A binder at this site on the NadR/Ttd14 AAA domain-containing protein faced a mixed surface, where aromatic and aliphatic side chains lay close to charged groups. Covering nonpolar surface is generally favorable, whereas burying a charge without a partner is costly. The starting design was a 63-residue minibinder with three helices. All structures and binding effects here are model predictions, and experiments might show otherwise.

Target sequence: MAGGDDCLLKKKRSIAMNGRVVISGCSGGGKSTLLTELKTRGHTVVEEPGRRIIAEETARGGTALPWVNLAAFLHRAIELALSDHAAATALDGWVFFDRGLIDAASALEALTGEPVLRPLSATHRYHPKMFLAPPWPEIYVTDVDRKHGFDIAVAEYERLAKTYPALGYEMLPLPKTAVAARADFVLSSLIT

Starting binder sequence: QFDEDNYWLMQMMMIRLAQKLAKKNGISLEEAQEKIQKLFQEWVKENPDATLEDFMRALEKFV

Predicted structure:
């Protein structure tokens, strides 16, 4: 019975290879709220590498912080993202990554010019569909002192929107809707 | 002054400023990054309560 056993093997292989889903995008676009909702629904969420590194370096008085040594910080972010990617291999079901390897490696490559992104991406794949939080002016803090922050957030989104497809991913912009509907969009997109 | 939610924007800003400085002054990207990092560290010492927007306004004058 080829259909039964072969179907189970394809199902297991597909889940094991592609259960790692990246959610990235611009700051202030509601990404953190979405990841909290997915966690509340019972899915595994991997916390952003940068936040974990900042907490660790601050506690030990270290210097691998974005405002102290950005290159060192980005090298640490890549190391942690690689560890997170490997650890997710043992998990069943969806594992949602609050940013990941591509985010950190593309930032380091932009900073240093060293072509690290393609080799790392080629050997460490995520689920082919990934999600980007677009710039969302209606929820972004909109006083005159925050204008430069929003322009940077737009540029961040535009860079990521080019980077992920160039690496073979299908980039799906998150709808500008309530968080429950955003989570529904993510989960329904993954089963089609 | 800088929190976990704003660090990603700050790193994007520093990368963009380094690229602009390298082009403007005809120096390597590595050399520009080092200069921007030094300016930021010095500015933070003098402005411990500053926000990301404060830093961006200050650095527009350098680049």

## Candidate 1: Y7R and Q37F

Provided Y7R and Q37F were present, the binder's hold was predicted to loosen greatly. Binder Y7, in helix 1, had hydrogen-bonded to target E48 and rested against G50, I54, P66 and F73. Binder Q37, in helix 2, had bonded to the target's V68 backbone, which a phenylalanine side chain cannot do. No reliable complex emerged, so the new contacts were unknown.

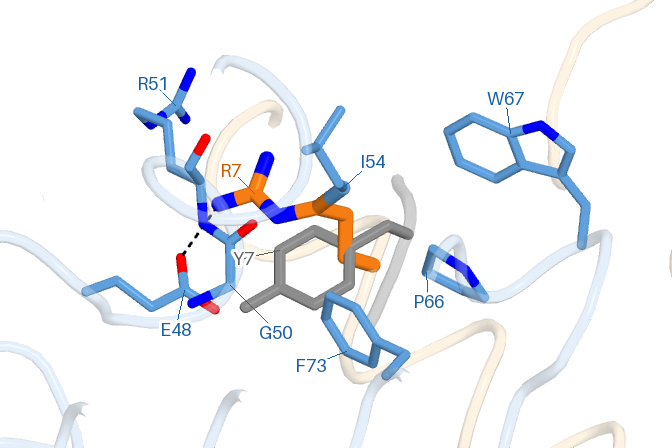
Y7R is shown with the old side chain in gray, the new one in orange and target residues, including E48, I54 and F73, in blue. These views use one predicted model apiece and draw its polar contacts as dashes; the text counts only contacts that most of the models share.

## Candidate 2: L9V and E53N

If L9V and E53N were made, predicted binding would be about unchanged. In helix 1, valine kept target I152 but exchanged S27 and A153 for G149. In helix 3, asparagine gave up the glutamate's hydrogen bonds to target H148 and G149, suggesting that these were worth little overall. The starting design remained the running best.

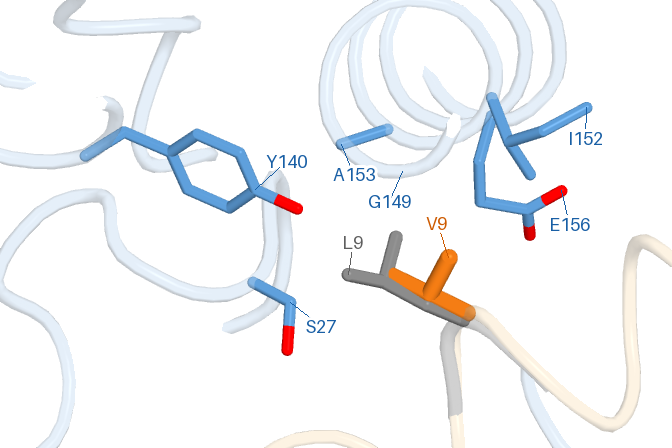
L9V is shown with target S27, G149, I152 and A153.

## Candidate 3: E53R and M56D

With E53R and M56D, predicted binding went up. Both lay in helix 3, where arginine formed a salt bridge with target D145, previously beside a like-charged glutamate. Aspartate lost the methionine's contact with target I152 but hydrogen-bonded to H148. Better polar pairing plausibly explained the gain, although neither substitution was isolated. Both were carried forward.

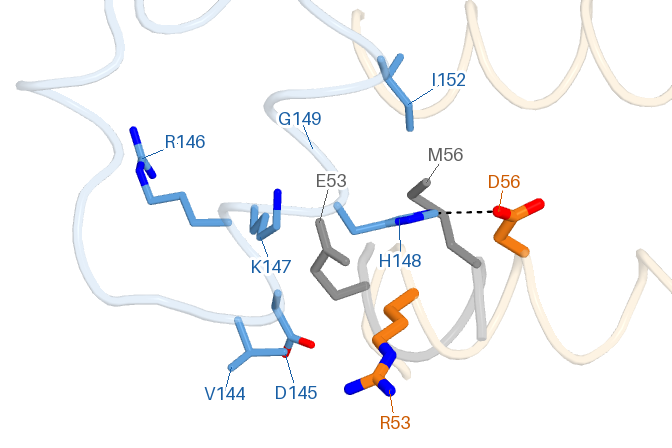
E53R and M56D are shown with target D145, H148 and I152.

## Candidate 4: E4Y and L29S

In the modelled complex, E4Y with L29S was an affinity-reducing change. In the binder's opening loop, tyrosine left target R51 and I54 for W67, while binder F2 lost that tryptophan, suggesting competition between the rings. In helix 2, serine traded packing against target T112 for a hydrogen bond to the L111 backbone. Neither substitution was kept.

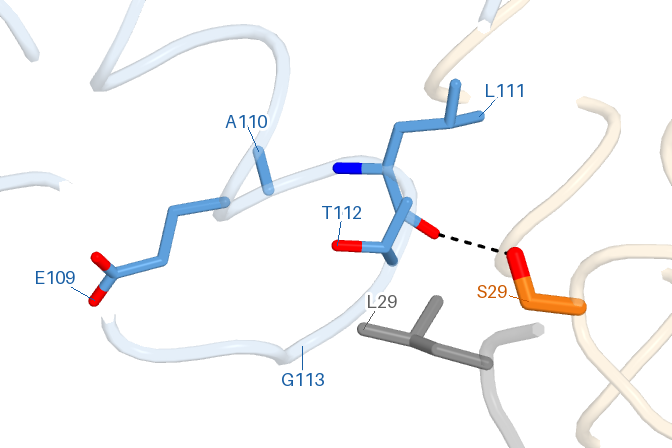
L29S is shown with target L111, T112 and G113.

## Candidate 5: F2Y and Y7R

The variant with F2Y and Y7R was predicted to be a severely compromised binder and was set aside. Binder position 2 lost its contact with target W67. Arginine at position 7 retained only I54 of the tyrosine's target partners and lay near the positive R51. Lost aromatic packing and charge repulsion probably both contributed.

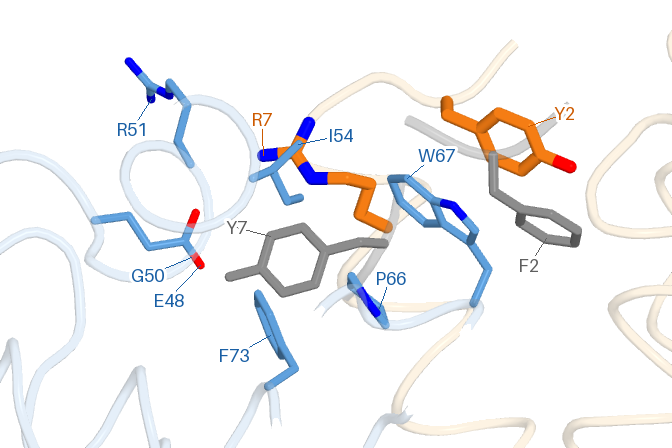
Y7R and F2Y are shown with target E48, R51, I54 and W67.

## Candidate 6: L9V, L29F and R53F

Provided L9V, L29F and R53F were present, the binder's hold was expected to loosen sharply. The binder could not be placed reliably, and the candidate was dropped. The original side chains had met target S27 and I152, T112, and D145, respectively. Since L9V had been tolerated in candidate 2, the likelier causes were added bulk at binder position 29 or an uncharged ring replacing the salt-bridging arginine.

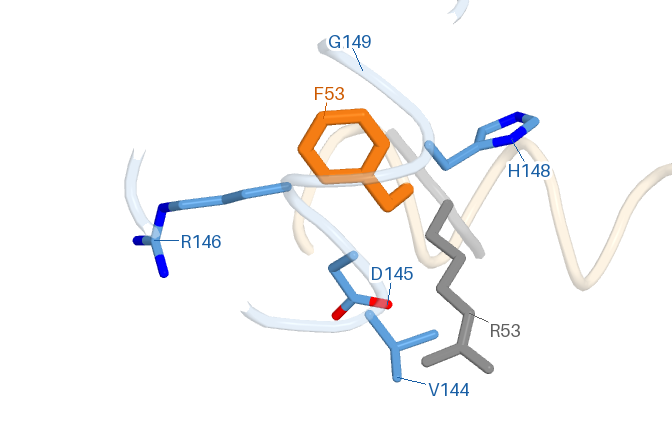
R53F is shown with target V144, D145 and H148.

## Candidate 7: E4I, D5W and M14I

If E4I, D5W and M14I were made, predicted binding would be badly compromised. The opening loop lost its packing against target R51 and I54 and its salt bridge to R51, and the tryptophan found no stable partner. Position 14 in helix 1 still reached target L70, but the binder shifted, perhaps because its loop was no longer tethered. The running best stood.

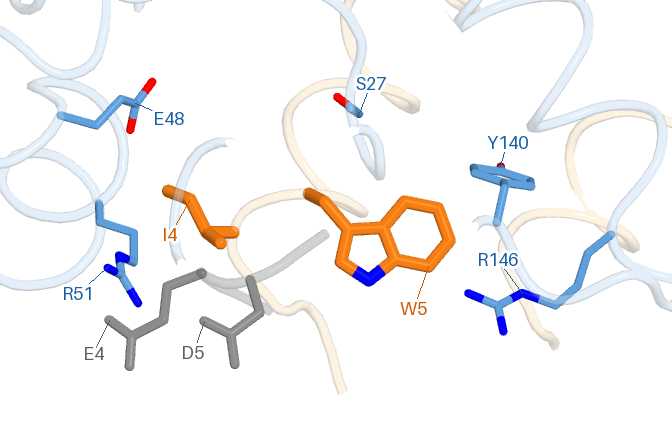
D5W and E4I are shown with target E48 and R51, with the old binder laid onto the new pose.

## Candidate 8: I15D and F40N

With I15D and F40N, computed binding went down steeply, and neither was retained. Binder I15 in helix 1 had nestled against target A107, A110 and L111, and binder F40 in helix 2 against target W67. No dependable structure was obtained, but small polar side chains would presumably pay to shed water at these nonpolar sites while returning little packing.

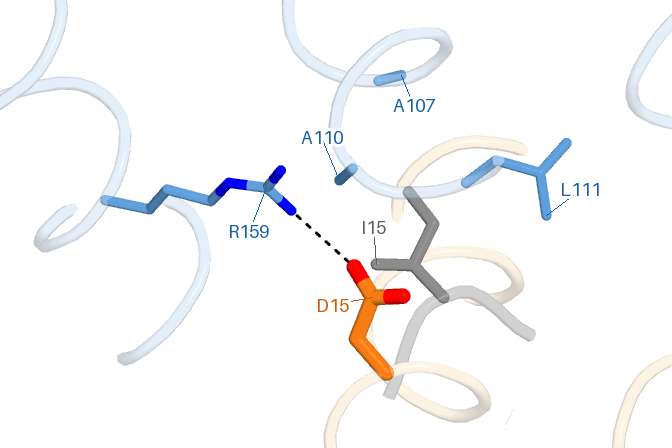
I15D is shown with target A107, A110 and L111.

## Candidate 9: Q37I, Q41M and T51H

For the modelled complex, Q37I, Q41M and T51H together were strongly affinity-reducing and were discarded. Isoleucine touched target N69 but could not replace the glutamine's hydrogen bonds to the V68 and L70 backbone. That loss seemed the likeliest cause, since binder position 41 in helix 2 only grazed the target before and after, and loop position 51 made no lasting contact.

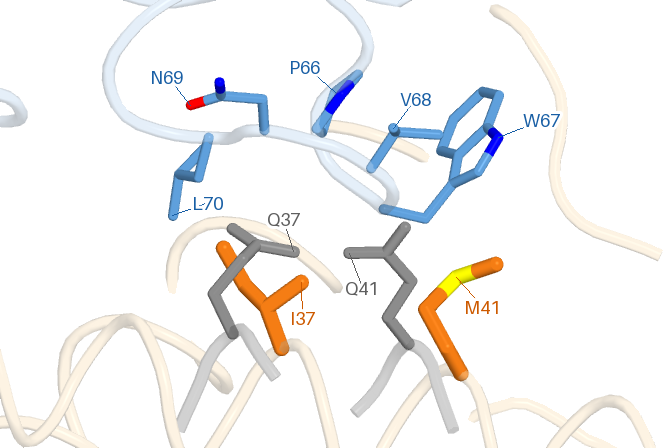
Q37I and Q41M are shown with target W67, V68, N69 and L70.

## Candidate 10: F2Y and Q33W

The variant with F2Y and Q33W behaved as a far weaker binder in the prediction. Binder position 2 again lost target W67. In helix 2, tryptophan met target L70 and L111, where glutamine had met L111 and T112, and the binder moved, possibly to accommodate the larger ring. Either substitution could have been responsible, and neither was kept.

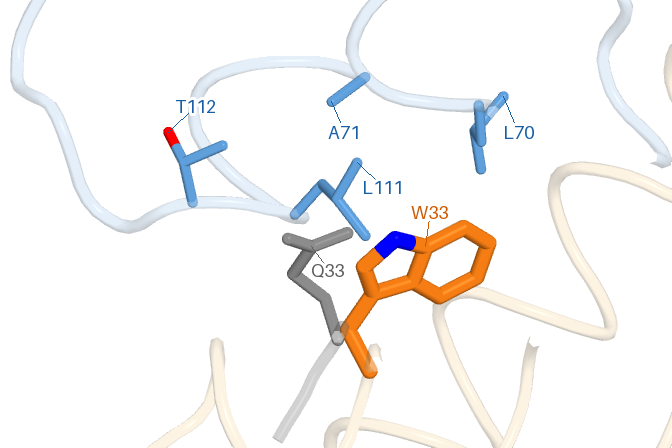
Q33W is shown with target L70, L111 and T112.

## Candidate 11: Q37E and F40Y

Provided Q37E and F40Y were present, the predicted hold loosened greatly, leaving the running best in place. Glutamate kept the hydrogen bond to the target's L70 backbone but lost that to V68, consistent with a carboxylate accepting hydrogen bonds but not donating them. Tyrosine still lay against target W67, although a penalty from its hydroxyl could not be excluded.

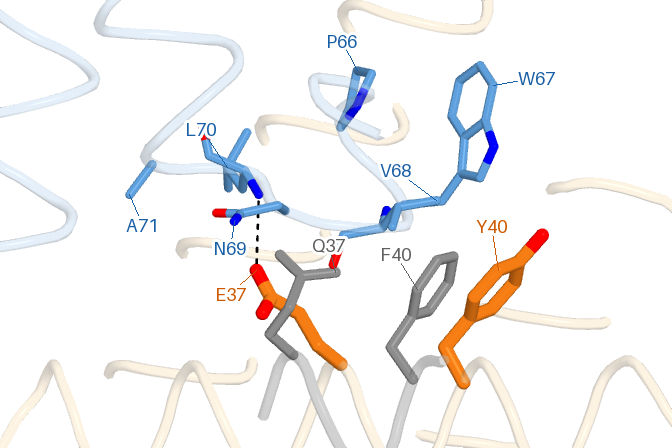
Q37E and F40Y are shown with target W67, V68 and L70.

## Candidate 12: E4T, Q11Y and R53S

If E4T, Q11Y and R53S were made, binding would be expected to suffer severely. Threonine kept target I54 but lost R51, and serine reduced the salt bridge with target D145 to a hydrogen bond. In helix 1, tyrosine reached target A107 as well as L70, while binder Y7 lost target P66, possibly through crowding. The effects could not be separated, and all three were dropped.

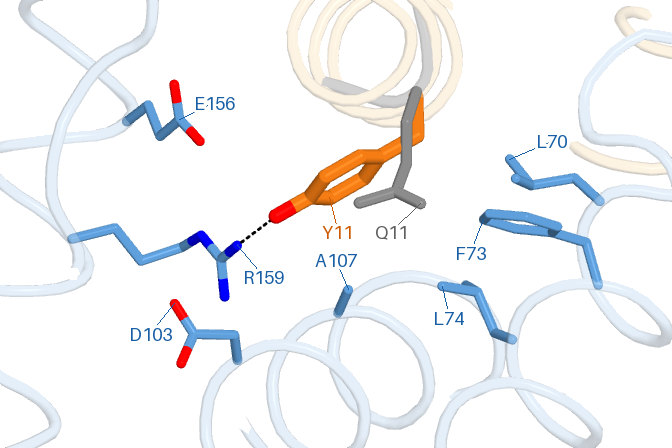
Q11Y is shown with target L70, F73 and A107.

## Candidate 13: E4A, M10F and T51S

With E4A, M10F and T51S, predicted binding rose, and all three entered the running best. The contacts did not explain why: alanine still met target R51 and I54, phenylalanine in helix 1 still met target P66 and W67, and serine had no stable partner. A rigid ring may have fitted proline and tryptophan better than flexible methionine did.

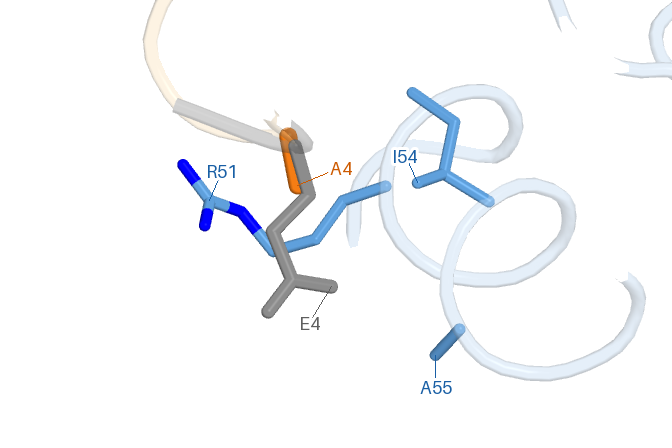
E4A is shown with target R51, I54 and A55.

## Candidate 14: D3N and Q11M

In the modelled complex, D3N with Q11M was an affinity-enhancing change, and both were carried forward. Glutamine had touched only target L70, whereas methionine also reached F73 and L74. A flexible nonpolar chain probably suited this cluster better than an amide or the earlier tyrosine. Binder loop position 3 only brushed the target before and after, though removing its charge may also have helped.

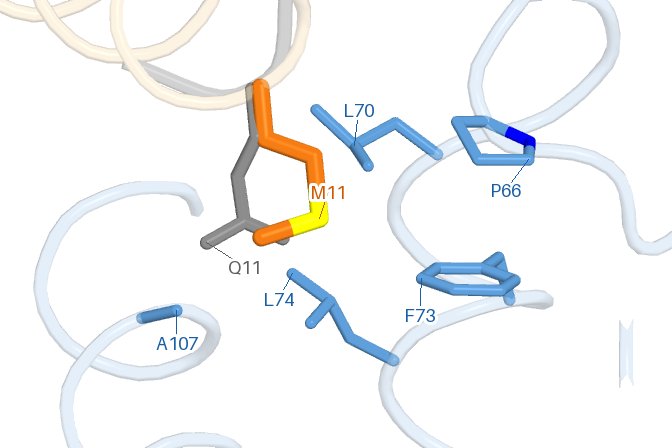
Q11M is shown with target L70, F73 and L74.

## Candidate 15: D5W, Y7M and Q19L

The variant with D5W, Y7M and Q19L was computed to be a much poorer binder and was not retained. Tryptophan removed the salt bridge to target R51. Methionine preserved much of the tyrosine's packing but lost target W67 and the hydrogen bond to E48. Leucine in helix 1 forfeited a hydrogen bond to the target's A110 backbone. Nonpolar side chains apparently could not replace this set of polar links.

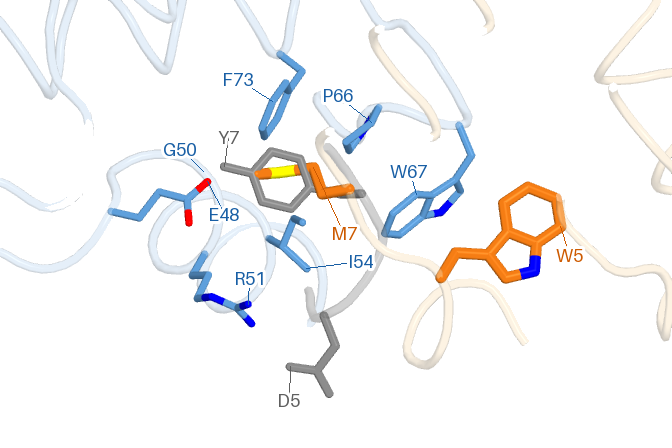
Y7M and D5W are shown with target E48, R51, W67 and F73.

## Candidate 16: Q33A and L39F

Provided Q33A and L39F were present, the binder's hold was predicted to loosen, and neither was adopted. Alanine kept target L111 but lost T112, and the backbone hydrogen bond between binder E30 and target T112 disappeared. Binder position 39, also in helix 2, had no stable target contact either way, so the shortened side chain at 33 was the more plausible cause.

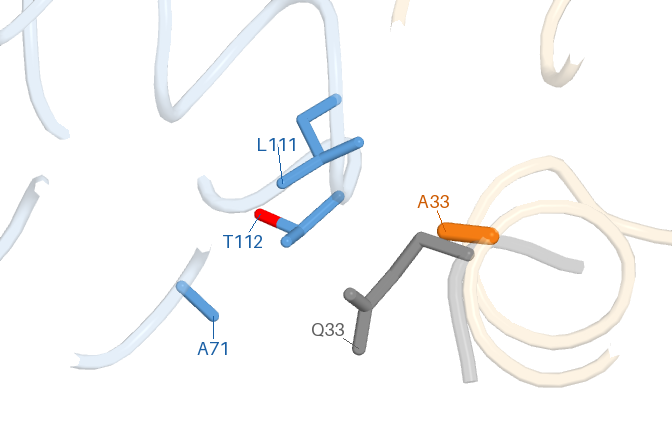
Q33A is shown with target A71, L111 and T112.

## The resulting design and the target's preferences

Candidate 14 was the overall best and was predicted to bind far better than the starting design. It carried D3N, E4A, M10F, Q11M, T51S, E53R and M56D.

Final binder sequence: QFNADNYWLFMMMMIRLAQKLAKKNGISLEEAQEKIQKLFQEWVKENPDASLRDFDRALEKFV

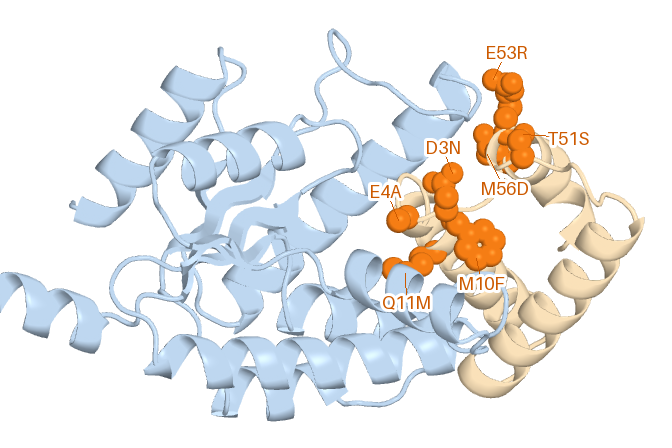
The final complex is shown with the target in pale blue, the binder in pale orange and side chains that differ from the start as orange spheres.

The predictions favored an interface centered on binder helix 1. Tyrosine at 7 combined ring packing with a hydrogen bond to target E48. Nonpolar side chains suited position 10 against target P66 and W67, position 11 against target L70, F73 and L74, and position 15 against target A107, A110 and L111. Binder W8 hydrogen-bonded to target E156 but was never varied.

Around this core, the favored binder had phenylalanines at 2 and 40 against target W67, a small residue at 4, aspartate at 5 for target R51, and glutamines at 33 for target L111 and T112 and at 37 for the target backbone. Arginine at 53 and aspartate at 56 suited the target stretch from D143 to H148, although the D145 salt bridge was absent from the final model.

The predictions disfavored candidates that put charge at binder positions 7 or 15, bulky rings at 4, 5 or 33, or tyrosine at 2, or that removed the amide at 37. Because every candidate combined substitutions, these single-position preferences remained inferences.